# Designing a minibinder against a Ruminococcus Suppressor of fused-like protein

The target was a Suppressor of fused-like domain-containing protein from Ruminococcus sp., possibly represented here by a single domain.

Target sequence: MMTKQEQQMLERTRKVLNTQLISHTYFSNEQTKETGVDILFARDCPGNRLLTCTTLGLINYDIGFKNGDKDIRIELVGVSMIKGDLETADLIARILSTAAFGIMENHFPCGLGTVFPDILSGYLPNDDMKHIVFINPPPFWKEKFGAVQLEDFTLTWLCVQPISDAELAFLKEKGLKALLDLFVEKNINMFDLNRKSIL

Starting binder, 87 residues: MRRFASRSKEALFRRLRRVARRLIGGDDDDEPGAMSLLLAIYQRLVFDDDDDDDDDDIREFRRRLRNVRNLDEFVRVIMRFLRRNRR

The target's site included the P46–R49 loop with nearby L50 and M81, a proline-rich loop spanning N136–K144, and a helix spanning L176–E185 that led into the N187–F191 loop. The binder laid its second helix across this surface, flanked by its first and fourth.

All structures were predicted, and each substitution's effect was inferred from a model's rating of the interface, not measured. Each round changed the reference, meaning the best design so far.

## Round 1: S36Q

Binder S36, in helix 2, hydrogen-bonded to the backbone of target I188 and M190 and lay against N189 and F191. Glutamine was predicted to weaken binding. The variant could not be placed with confidence, but its longer side chain probably lacked room so near the target's backbone.

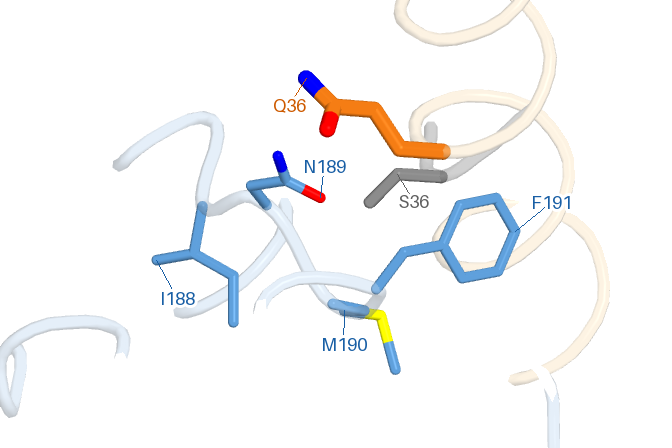
S36Q is shown beside target I188–F191, with the old side chain gray, the new one orange and target residues blue. These views use one predicted model apiece and draw its polar contacts as dashes; the discussion ignores those that don't recur across predictions.

## Round 2: R22M

Binder R22, in helix 1, only grazed target N187. With methionine, predicted affinity was essentially unchanged. M22 made no lasting contact, suggesting that the arginine had contributed little.

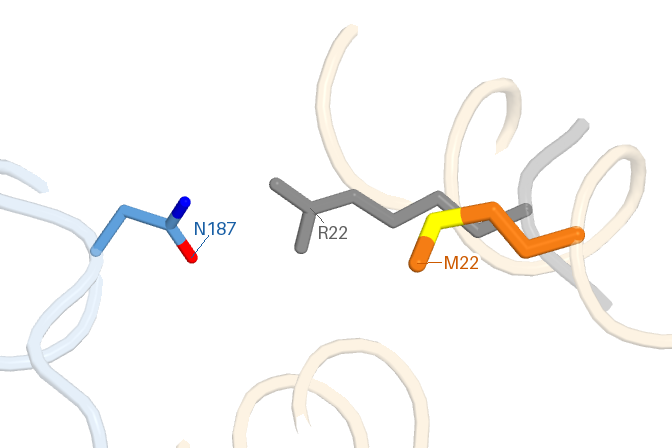
R22M is shown near target N187.

## Round 3: F74V

In helix 4, binder F74 rested on target P139. Shrinking it to valine had a neutral predicted effect. V74 still reached the proline, so an aromatic ring seemed unnecessary.

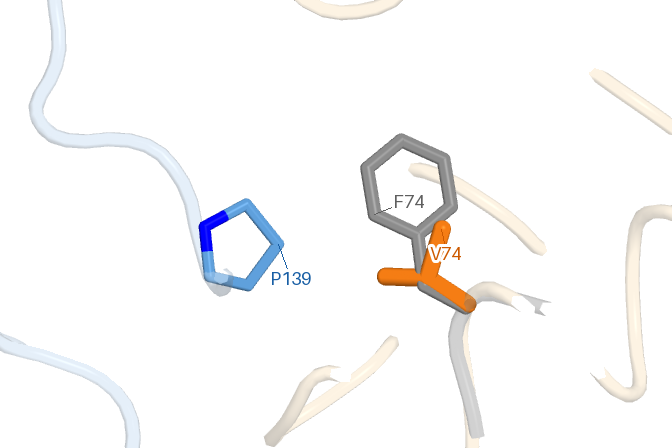
F74V is shown beside target P139.

## Round 4: D48N

Binder D48, in the loop after helix 2, lay against target K177. Asparagine, similar in shape but uncharged, left predicted affinity about level. N48 only brushed the lysine, so neither that contact nor the charge appeared important.

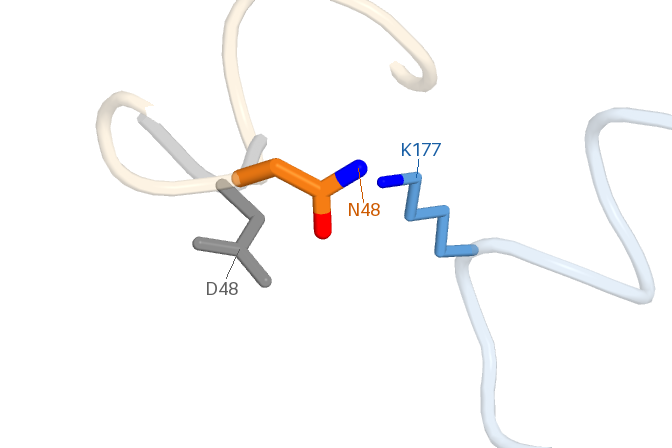
D48N is shown near target K177.

## Round 5: S36D

Aspartate next replaced binder S36, the hydrogen-bonding partner of the target's I188 and M190 backbone. The predicted effect was strongly negative, and no reliable pose emerged. Aspartate is shorter than glutamine but still larger than serine. It probably added a chemical problem to the crowding, since a carboxylate cannot donate hydrogen bonds as a hydroxyl can and is costly to bury.

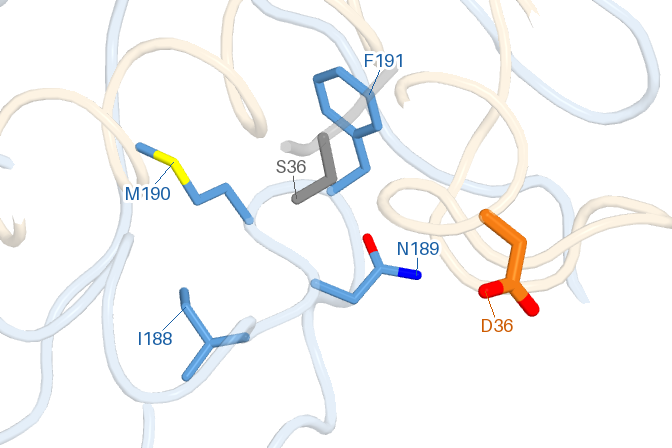
S36D is overlaid on the earlier design's pose beside target I188–F191.

## Round 6: L39H

Binder L39, in the middle of helix 2, nestled against target P138, M190 and F191. Histidine was predicted to strengthen binding, and this design became the reference. H39 kept those partners and added F140, although binder M35 lost touch with F191. A flat ring may have fitted among the proline and phenylalanine rings better than branched leucine did.

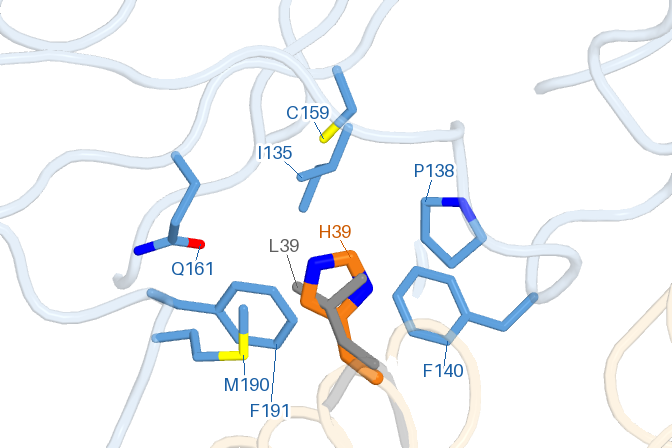
L39H is shown among target residues including P138, F140, M190 and F191.

## Round 7: P32E

Near the start of helix 2, binder P32 touched target R49, L50 and M81. Predicted affinity was lower with glutamate. E32 retained R49 and L50 but lost M81 and formed no salt bridge with the arginine, while binder M35 regained F191. Compact, rigid proline probably suited both this partly nonpolar patch and the helix's first turn.

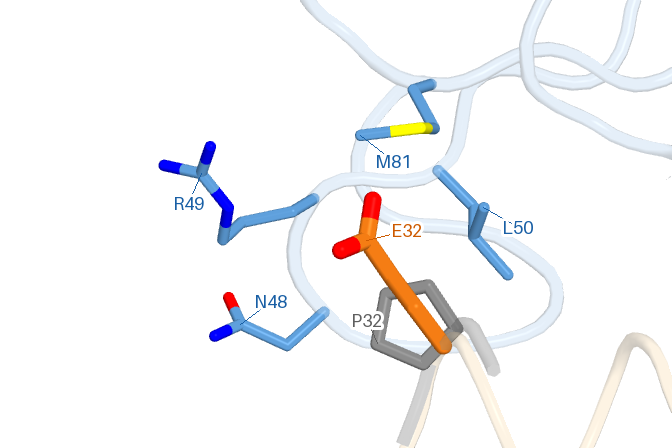
P32E is shown beside target N48, R49, L50 and M81.

## Round 8: H39D

Binder H39, surrounded by target P138, F140, M190 and F191, was changed to aspartate. This was predicted to weaken binding greatly, and the complex could no longer be modelled confidently. A pocket that accepted leucine and histidine was probably underfilled by aspartate and too nonpolar for its charge.

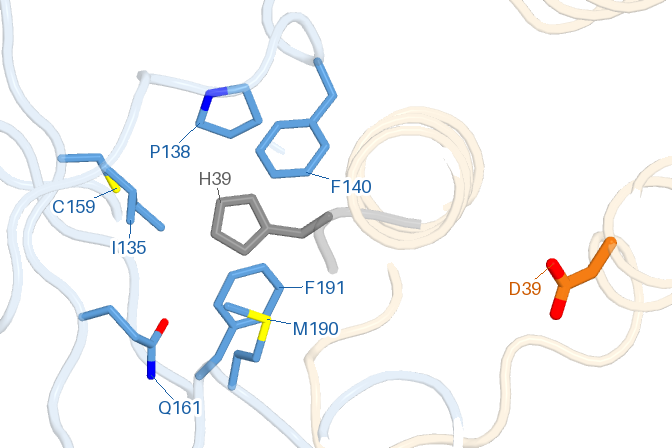
H39D is overlaid on the earlier design's pose among target residues including P138, F140, M190 and F191.

## Round 9: A40Q

Binder A40, in helix 2, made only glancing contact with target F183, V184 and M190. Glutamine brought no clear change in predicted affinity, so alanine stayed. Q40 touched V184, N187, I188 and M190 and hydrogen-bonded to the I188 backbone. Its neighbors shifted too, with binder S36 losing N189 and I41 losing V184, so gains and losses may have cancelled.

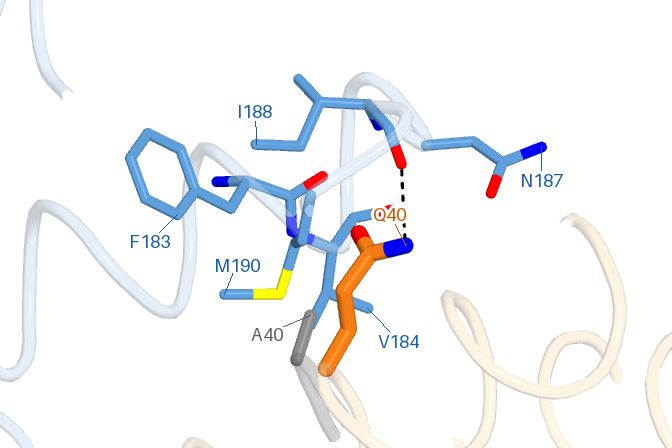
A40Q is shown beside target F183, V184, N187, I188 and M190.

## Round 10: P32F

Phenylalanine was tried in place of binder P32, which sat against target R49, L50 and M81. The predicted effect was negative. F32 kept L50 and M81 but not R49, binder E31 lost G47 and N48, and binder M35 traded L50 for F191. Since charged and nonpolar replacements both fared worse, proline's shape and rigidity probably mattered more than hydrophobicity alone.

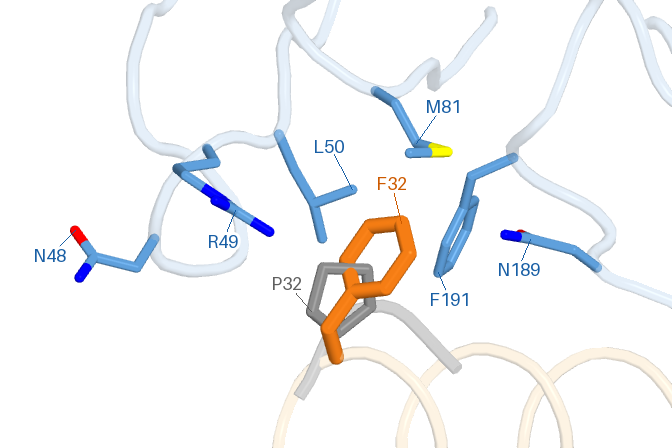
P32F is shown among target residues including R49, L50, M81 and F191.

## Round 11: L71Y

At the start of helix 4, binder L71 leaned on target F140 and shared a backbone hydrogen bond with P139. Predicted affinity was much higher with tyrosine, which joined H39 in the reference. Y71 still lay on F140, but its backbone now bonded to W141 instead, and binder R44 was no longer close to the like-charged K177. Aromatic packing may have seated the target's loop better, though these modest changes did not fully explain so large a gain.

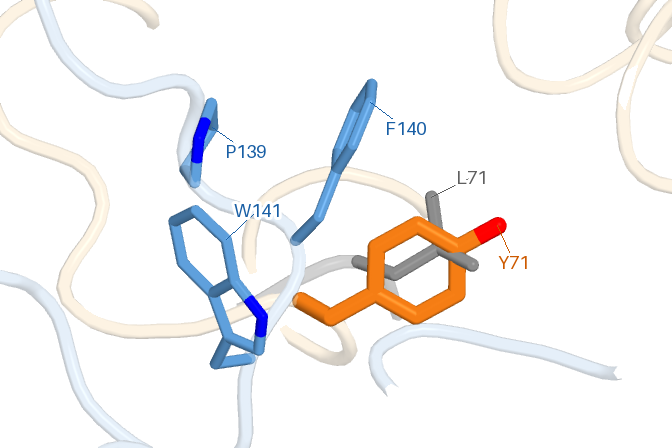
L71Y is shown beside target P139, F140 and W141.

## Round 12: S8Y

Binder S8, in helix 1, just reached target D181. Tyrosine there was predicted to weaken binding. Y8 found no stable partner, binder L37 lost V184, M35 regained F191, and R44 again approached K177. The bulky ring may have disturbed how the helices sat, without adding a contact of its own.

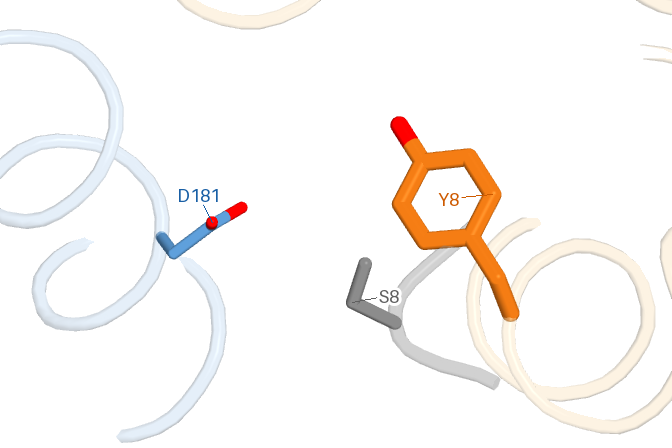
S8Y is shown near target D181.

## Round 13: A11I

Binder A11, also in helix 1, had no consistent contact with the target. The predicted effect of isoleucine was positive, and it was carried forward with H39 and Y71. I11 reached target E185, binder L37 moved from V184 to N187, and Y71 gained a backbone hydrogen bond with P139. The larger side chain probably filled a gap beside the glutamate's nonpolar stem.

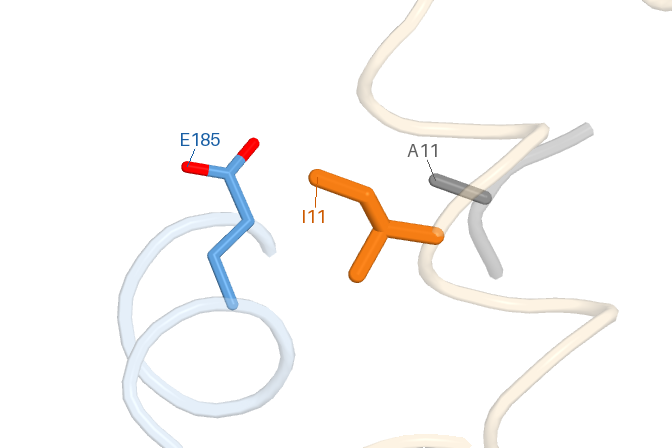
A11I is shown beside target E185.

## Round 14: F74Y

Binder F74 now touched both target P139 and F140. Adding a hydroxyl to make tyrosine was predicted neither to strengthen nor to weaken binding appreciably. Y74 kept both partners, and the hydroxyl found no hydrogen bond to the target, which may explain why it offered no advantage.

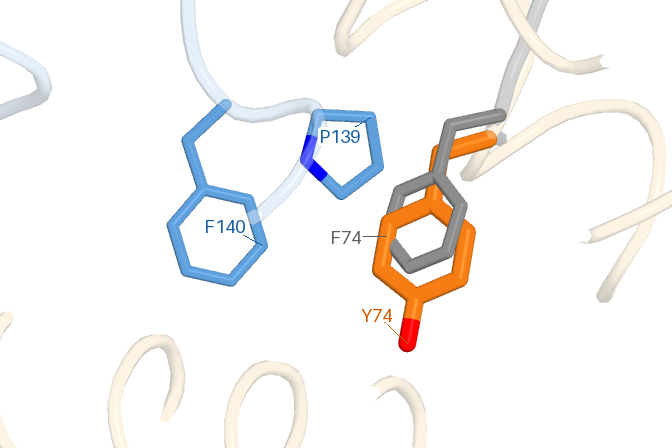
F74Y is shown beside target P139 and F140.

## Round 15: I24A

Binder I24, in helix 1, did not steadily touch the target. Trimming it to alanine left predicted affinity much the same. A24 also stayed clear, as expected for a position outside the interface.

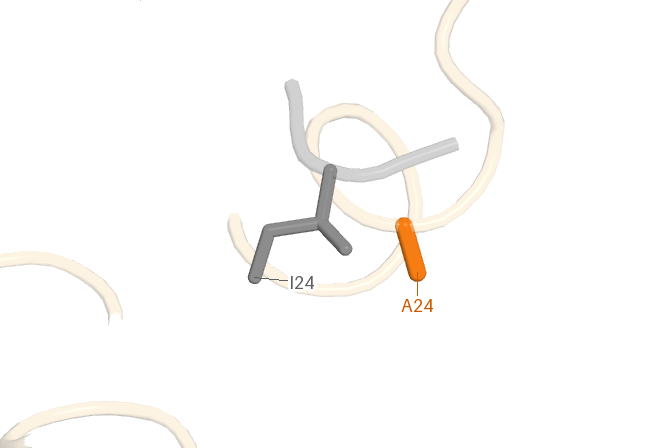
I24A is shown with no target residue close enough to draw.

## Round 16: E31P

At the start of helix 2, binder E31 lay on target G47 and hydrogen-bonded to the N48 backbone. The predicted effect of proline was negligible. P31 kept neither interaction, suggesting that these contacts at the rim were dispensable.

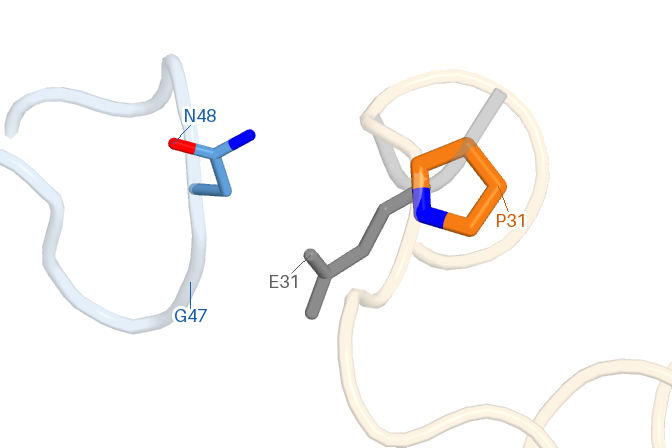
E31P is shown near target G47 and N48.

## Round 17: F74L

Leucine replaced binder F74 against target P139 and F140. Predicted affinity held steady. L74 covered both residues, and with valine and tyrosine also tolerated, the position seemed content with nonpolar surface of varied shape.

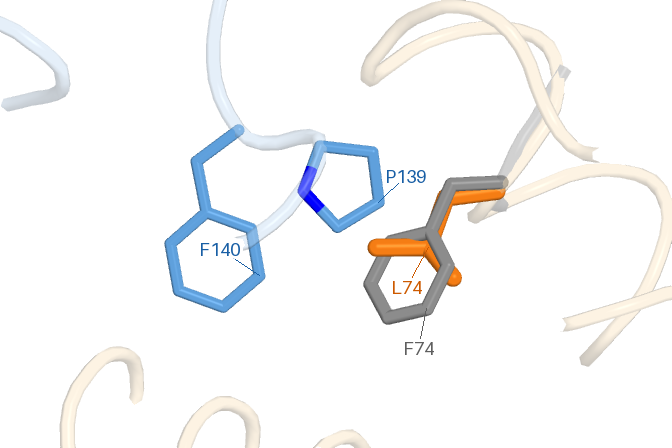
F74L is shown beside target P139 and F140.

## Round 18: E31D

Binder E31, which contacted target G47 and N48, was shortened to aspartate. This too had little predicted effect. D31 lost those contacts and merely skimmed R49, supporting the inference drawn from proline.

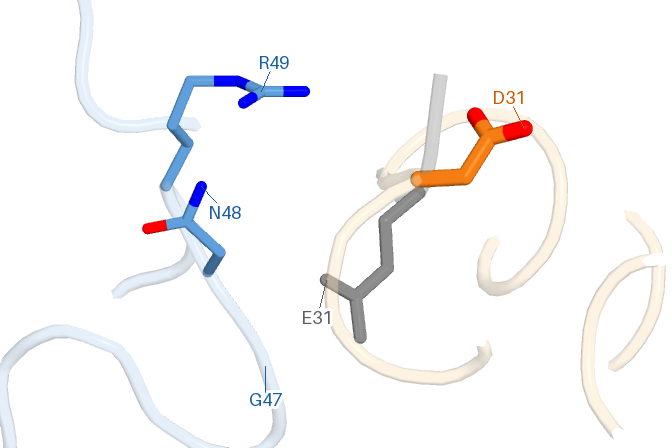
E31D is shown near target G47, N48 and R49.

## The final design

The best design, from round 13, combined A11I, L39H and L71Y. Its interface was modelled confidently, and its predicted affinity was much higher than the starting binder's.

Final sequence: MRRFASRSKEILFRRLRRVARRLIGGDDDDEPGAMSLLHAIYQRLVFDDDDDDDDDDIREFRRRLRNVRNYDEFVRVIMRFLRRNRR

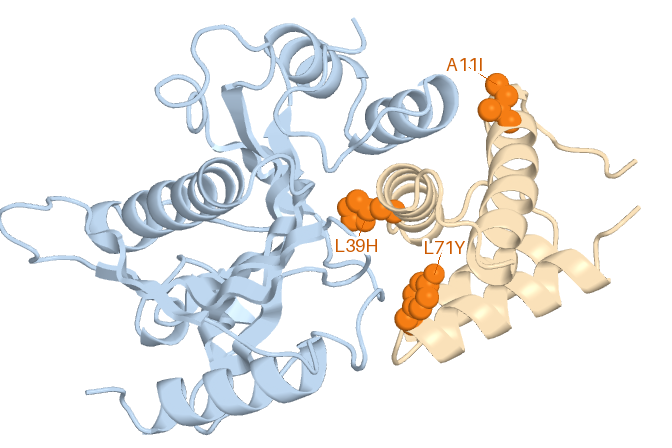
The final complex is shown with the target pale blue, the binder pale orange and side chains that differ from the start as orange spheres.

## What this target wants from a binder

The predictions favored a closely fitted helix 2. That meant proline at binder position 32 against target L50 and M81, a small hydroxyl-bearing serine at 36 beside the I188 and M190 backbone, and histidine at 39 among P138, F140, M190 and F191. On the flanks, they favored tyrosine over leucine at 71 against F140, and isoleucine over alanine at 11 against E185.

Binder R15, M35, Y42, Q43 and R44 also lined the modelled interface, with R44 forming a salt bridge to target D181, but none was substituted, so their preferences remained unknown. Binder positions 22, 24, 31, 40, 48 and 74 tolerated the changes tried, and extra contacts alone did not guarantee higher predicted affinity.

Above all, the predictions argued against aspartate at binder positions 36 and 39. They also disfavored glutamine at 36, glutamate or phenylalanine at 32, and bulky tyrosine at 8.